# Reading a nanobody interface, swap by swap

The starting design is a nanobody modelled against a bacterial DUF4177 domain-containing protein, with its CDR2 and CDR3 loops resting on a largely helical surface.

Target sequence: MKQYKYKIVDTRDVETAGLFKGRKREDVESYLNTLGSAGWELVNVDFRELEGGLEFAGVMKKEI

Starting nanobody: EVQLVESGGGVVQPGGSLRLSCAASGFTFSAYVMYWYRQAAGIERELIASITPTNRAQYVDSVKGRFTISRDNSENTMYLQMNSLRAEDTGLYYCAATDVDRWPPGSENDFDYWGQGTLVTVSS

The two are predicted to dock like this:
Amino acid sequence: MKQYKYKIVDTRDVETAGLFKGRKREDVESYLNTLGSAGWELVNVDFRELEGGLEFAGVMKKEI
Amino acid sequence: EVQLVESGGGVVQPGGSLRLSCAASGFTFSAYVMYWYRQAAGIERELIASITPTNRAQYVDSVKGRFTISRDNSENTMYLQMNSLRAEDTGLYYCAATDVDRWPPGSENDFDYWGQGTLVTVSS
Repeated sequence: MKQYKYKIVDTRDVETAGLFKGRKREDVESYLNTLGSAGWELVNVDFRELEGGLEFAGVMKKEI
Repeated sequence: EVQLVESGGGVVQPGGSLRLSCAASGFTFSAYVMYWYRQAAGIERELIASITPTNRAQYVDSVKGRFTISRDNSENTMYLQMNSLRAEDTGLYYCAATDVDRWPPGSENDFDYWGQGTLVTVSS
């Protein structure tokens, strides 16, 4: 009935997607909001605030 | 058939302005992250700006404050407003696109579509 695809996301994806390091909260929010506009839903995420900025790893899903 | 067609290039003096357009057809424009690249003679293409479907814009340092990327999803068009142009901005300007599902691209080979370019010449 419902089928999903999954995407693993992390801090490096934000850095690659942007021209910056991608460790600030607004960069992470912008990245996730962009994926959300295409139908991706955040399933789970782990955030860590480190000296170099915000780090995370997570999983998103999209209904297909 | 997918097309990206750049326009608006030309010859300007240093300090001048130009506005480039990238007209898209053949795909769902609002599902794509759009990019401007430029290539000077004898140099590899360089990314200069990107814009997400949600209008988040990003720039390399060399153009920040001088160039503004924008998009109009209802017109399937992306723009680059270039102000305070310098001789080093001379080059062929390309638009490129990648689907948000495959975003971010790992390299230039991962872009779904490229335009053919529009030439910008900044000379006195």

Numbering runs sequentially along each chain and follows no antibody scheme. Nothing here rests on a binding measurement: every structure and every effect is a prediction.

In CDR3, Val100, Trp103 and Pro104 lie against the target's helices, while Asp101 pairs with target Lys5 and Lys62. In CDR2, Thr52 meets target Thr34, Arg56 reaches target Asp27 and Ser30, and Gln58 lies along target Gly18 and Leu19. Framework residues Leu47 and Lys64 touch target Leu19 and Phe20, respectively. Each mutant is built from, and compared with, the best design so far, called the parent.

## p.Trp103Met

The binder's Trp103 nestles against target Ala17, Tyr31, Thr34 and Leu35. What happens when methionine takes its place?

Result: The mutant ranks far worse, and no reliable pose emerges. Methionine is hydrophobic too, but its thin, flexible chain probably cannot cover the surface that a broad, rigid indole does.

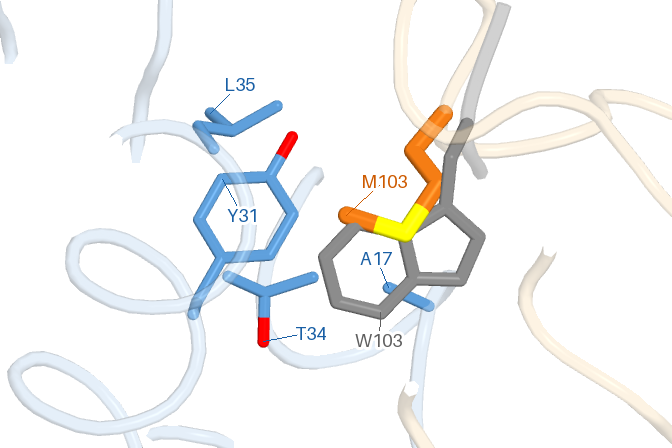
The p.Trp103Met swap, with the old side chain in gray, the new one in orange, and target Ala17, Tyr31, Thr34 and Leu35 in blue. In every panel, a dashed line is a polar contact in that particular model; some don't hold up in repeat predictions, and the text doesn't count them.

## p.Asp101Glu

The binder's Asp101 forms salt bridges with target Lys5 and Lys62, a backbone hydrogen bond with Lys7 and a hydrogen bond with Trp40. What does one extra methylene do?

Result: The swap is expected to reduce affinity. Glutamate keeps the salt bridges and the backbone bond, and binder Asp61 gains a salt bridge with target Lys21, but the Trp40 bond disappears. Length seems to matter as well as charge.

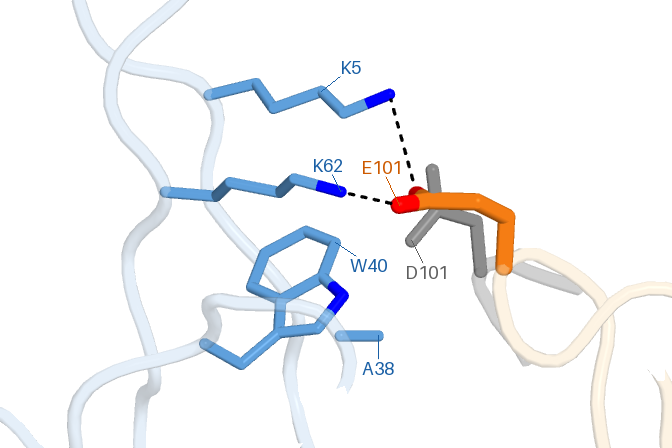
The p.Asp101Glu swap beside target Lys5, Ala38, Trp40 and Lys62.

## p.Asp101Ser

How does small, neutral serine fare where the binder's Asp101 meets the target's lysines?

Result: It ranks worse, with no dependable placement on the target. A hydroxyl can form hydrogen bonds but no salt bridges, which likely explains the loss.

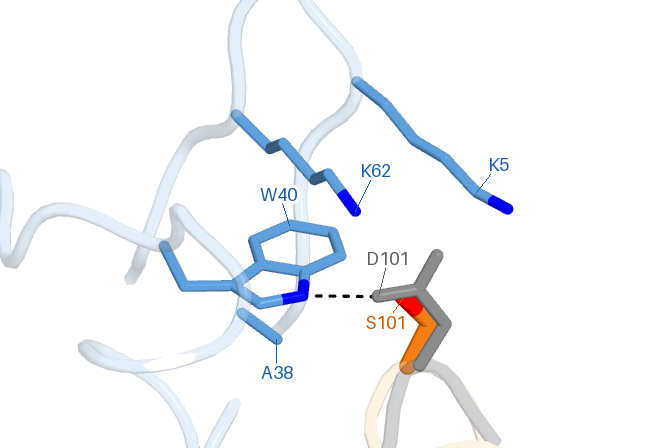
The p.Asp101Ser swap beside target Lys5, Ala38, Trp40 and Lys62.

## p.Asp101Ile

The partners of binder Asp101 include aromatic Trp40 as well as the lysines. What follows from offering them isoleucine?

Result: The predicted loss is large, and the pose is uncertain. A branched hydrocarbon would presumably crowd the lysines without balancing their charge.

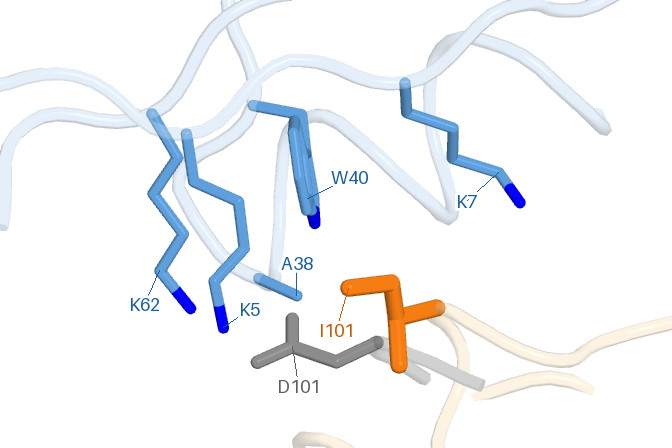
The p.Asp101Ile swap among target Lys5, Lys7, Ala38, Trp40 and Lys62.

## p.Pro105Asp

The binder's Pro105 only grazes target Thr16. How does aspartate compare?

Result: It comes out behind in the prediction. Its contact with Thr16 is just as marginal, so contacts do not explain the drop. Proline restricts the backbone and may help CDR3 hold its shape.

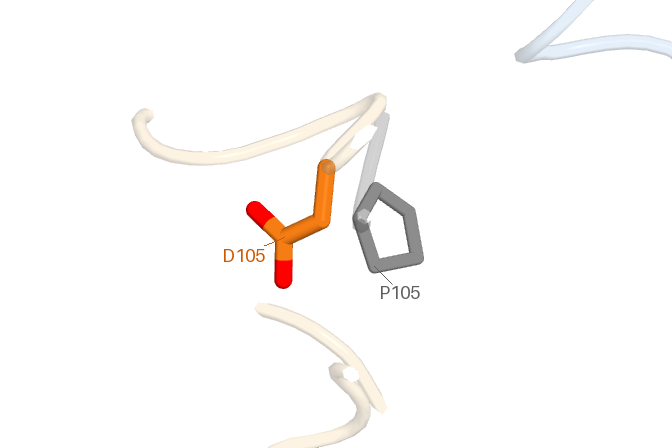
The p.Pro105Asp swap, with no target residue near enough to draw.

## p.Gln58Gly

The binder's Gln58 rests on target Gly18 and Leu19. What if its side chain is removed?

Result: The swap is predicted to be harmless, ranking about level, and the parent stays. Glycine hardly reaches either residue, while binder Arg56 gains contact with target Phe20. Either glutamine contributes little or the new contact may compensate.

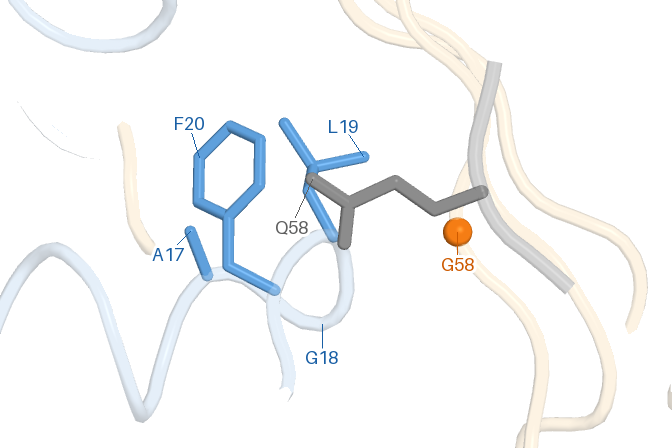
The p.Gln58Gly swap near target Ala17, Gly18, Leu19 and Phe20.

## p.Thr54Gln

The binder's Thr54 just brushes target Asn33, Thr34 and Ser37. What difference does glutamine make?

Result: The mutant ranks better and becomes the parent. Gln54 hydrogen-bonds to Ser37, suggesting that added reach suits this spot. Elsewhere, target Lys21 forms a salt bridge with binder Asp61, though it also lies near the like-charged binder Lys64.

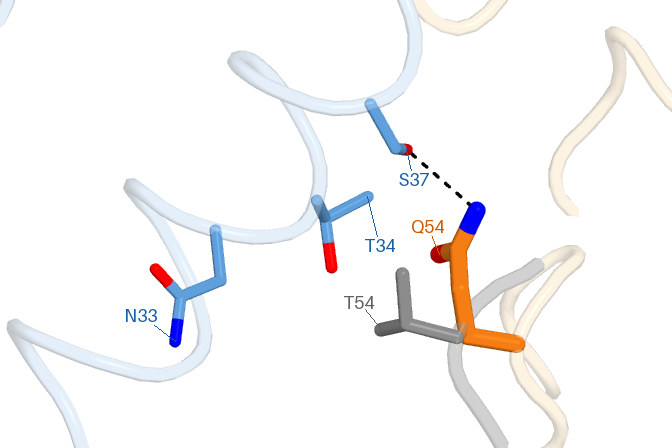
The p.Thr54Gln swap facing target Asn33, Thr34 and Ser37.

## p.Arg56Thr

In this parent, Arg56 forms a salt bridge with target Asp27 and lies against Ser30, to which it hydrogen-bonds. What should we expect from threonine?

Result: A large predicted loss. Thr56 makes only glancing contact with Ser30 and none with Asp27. In this setting, it apparently replaces little of what arginine supplies.

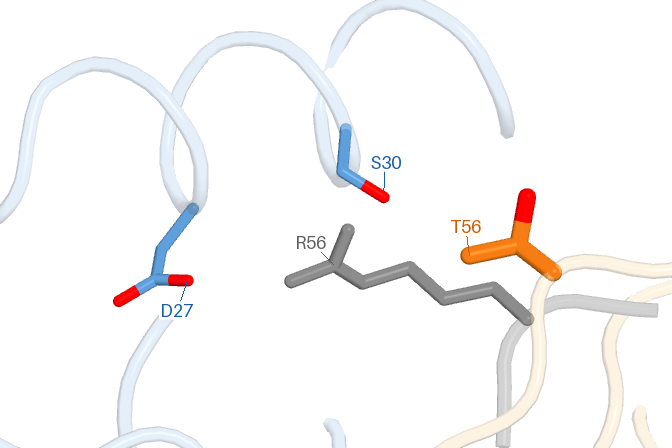
The p.Arg56Thr swap near target Asp27 and Ser30.

## p.Asp101Lys

The binder's Asp101 still engages target Lys5, Lys7, Trp40 and Lys62. What happens when its charge is reversed?

Result: The swap is expected to reduce affinity sharply, and the binder finds no convincing pose. Repulsion from the target's lysines is a likely cause.

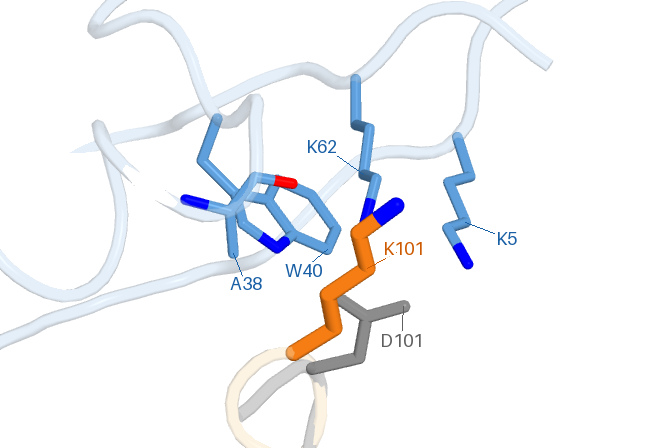
The p.Asp101Lys mutant laid onto the parent's pose, with target Lys5, Ala38, Trp40 and Lys62.

## p.Trp103Met with Gln54 present

The binder's Trp103 now sits against target Ala17, Tyr31 and Thr34. How does methionine fare in this background?

Result: Again it ranks far worse, without a trustworthy pose. The CDR2 gain apparently cannot make up for the missing ring.

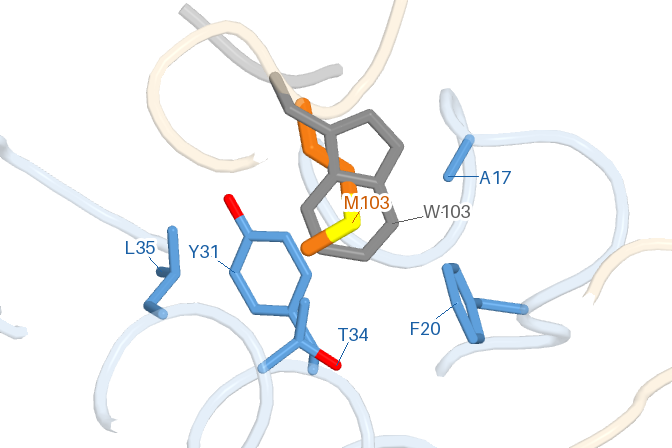
The p.Trp103Met swap among target Ala17, Phe20, Tyr31, Thr34 and Leu35.

## p.Arg56Val/p.Asp101Trp/p.Trp103Val

The binder's Arg56 holds target Asp27 and Ser30, its Asp101 the lysines and Trp40, and its Trp103 the patch around Tyr31. What if they become valine, tryptophan and valine, respectively?

Result: The mutant falls far behind in the prediction and cannot be placed reliably. No single swap can be blamed, although the loss fits the earlier mutants at these positions.

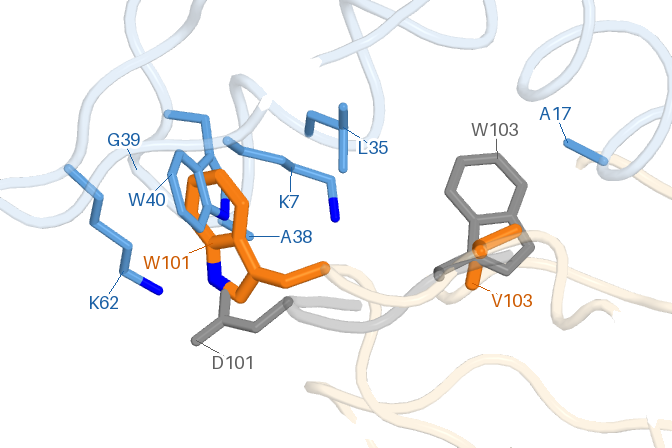
The p.Asp101Trp/p.Trp103Val swaps laid onto the parent's pose, near target Lys7, Ala17, Leu35, Trp40 and Lys62.

## p.Asp101Pro

The binder's Asp101 has a backbone hydrogen bond with target Lys7 alongside its salt bridges. How does proline do here?

Result: It is predicted to be very harmful, leaving the pose unresolved. Proline removes the charge and the backbone NH, and it may also distort the loop.

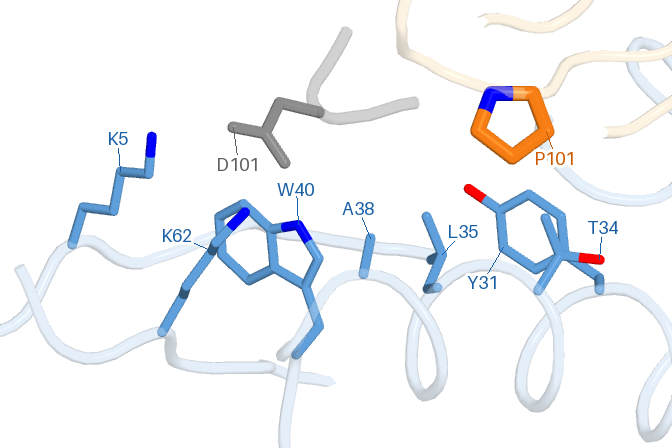
The p.Asp101Pro mutant laid onto the parent's pose, near target Lys5, Tyr31, Trp40 and Lys62.

## p.Gln58Tyr

Return to binder Gln58, lying on target Gly18 and Leu19. What does an aromatic ring change?

Result: The mutant ranks far worse. Tyrosine touches the same residues, but binder Arg56 loses its hydrogen bond and packing with target Ser30. Binder Lys64 is no longer close to target Lys21, which evidently does not compensate. Since glycine is tolerated, the ring's bulk may be displacing its neighbours.

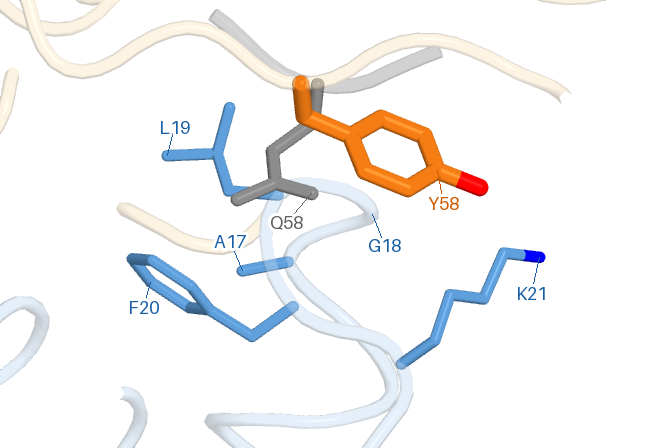
The p.Gln58Tyr swap along target Ala17, Gly18, Leu19, Phe20 and Lys21.

## p.Pro105Tyr

The binder's Pro105 still skims target Thr16. What comes of putting tyrosine there?

Result: A large predicted loss, even though Tyr105 leans on Thr16 and hydrogen-bonds to it. The contacts do not account for this. As with aspartate, losing proline's hold on the loop may be the cost.

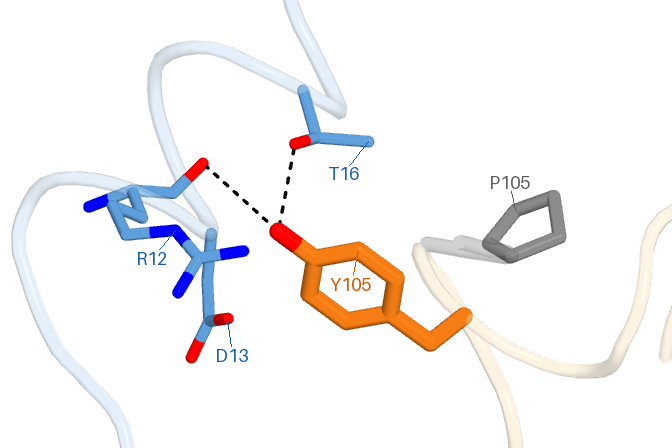
The p.Pro105Tyr swap near target Arg12, Asp13 and Thr16.

## p.Gly106Tyr

Next door, binder Gly106 has no consistent contact with the target. What comes of tyrosine here?

Result: The swap is expected to enhance affinity and joins Gln54 in the parent. Tyr106 lies against target Arg12 and Thr16 and hydrogen-bonds to the backbone of Arg12 and Asp13, with a further bond to Asp13. Its ring and hydroxyl probably extend the interface while leaving both prolines in place.

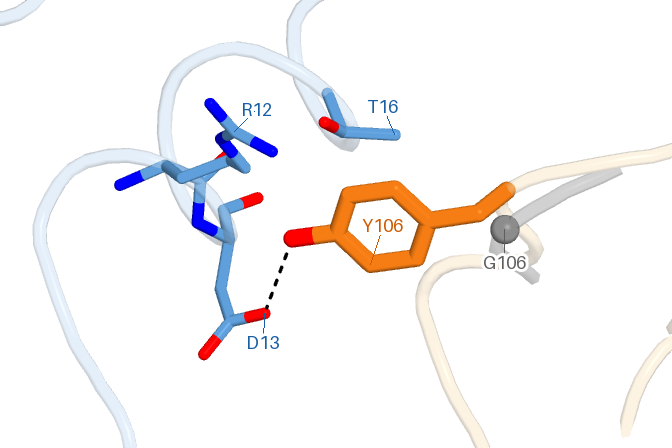
The p.Gly106Tyr swap near target Arg12, Asp13 and Thr16.

## p.Gln54Leu/p.Arg56Thr/p.Gln58Asn

In this parent, Gln54 rests on target Ser37, Arg56 hydrogen-bonds to target Ser30, and Gln58 covers target Gly18 and Leu19. How do leucine, threonine and asparagine fare together?

Result: They give a predicted gain and are kept. Leu54 touches target Asn33 as well as Ser37, Thr56 keeps the Ser30 bond, and Asn58 keeps glutamine's contacts. Binder Tyr59 loses a backbone hydrogen bond with target Lys21.

No one swap can take the credit. Threonine alone is a large predicted loss in the earlier parent, but here Arg56 already lacks its Asp27 salt bridge and threonine does bond to Ser30, so the exchange may cost less.

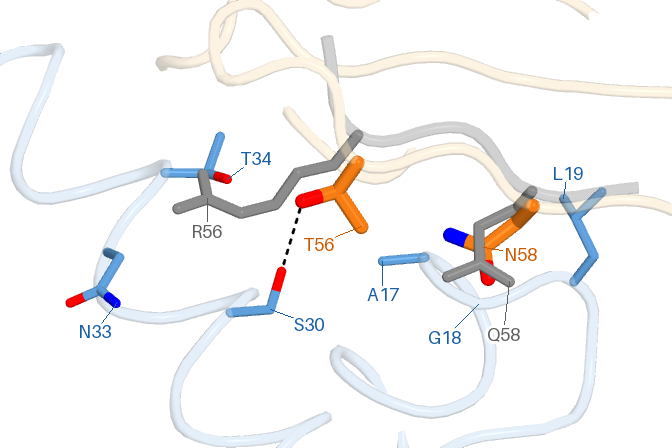
The p.Arg56Thr/p.Gln58Asn swaps near target Gly18, Leu19, Ser30, Asn33 and Thr34.

## The final design

The best design carries p.Thr54Leu/p.Arg56Thr/p.Gln58Asn/p.Gly106Tyr. It ranks far better than the start, and its interface is predicted with confidence.

Final nanobody: EVQLVESGGGVVQPGGSLRLSCAASGFTFSAYVMYWYRQAAGIERELIASITPLNTANYVDSVKGRFTISRDNSENTMYLQMNSLRAEDTGLYYCAATDVDRWPPYSENDFDYWGQGTLVTVSS

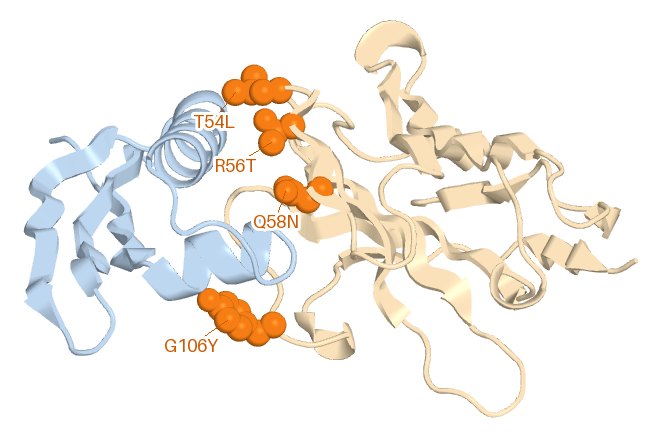
The whole final complex, with the target in pale blue, the binder in pale orange and side chains that differ from the start as orange spheres.

## What this target wants

The predictions favor a CDR3 with aspartate at 101, facing target Lys5, Lys62 and Trp40, and tryptophan at 103, against target Ala17, Tyr31 and Thr34. Binder Val100 and Pro104 add nonpolar packing, though neither is varied here. Proline is preferred at 105, and tyrosine at 106 reaches target Arg12, Asp13 and Thr16.

In CDR2, they favor a side chain longer than threonine at 54, a hydrogen-bond partner for target Ser30 at 56, and a modest size at 58. Leucine, threonine and asparagine at these positions are supported only as a set.

They weigh against replacing binder Asp101, even with glutamate, trading Trp103 for a slimmer chain, giving up Pro105 for extra contacts, placing tyrosine at 58, or shortening Arg56 without preserving the bond to target Ser30.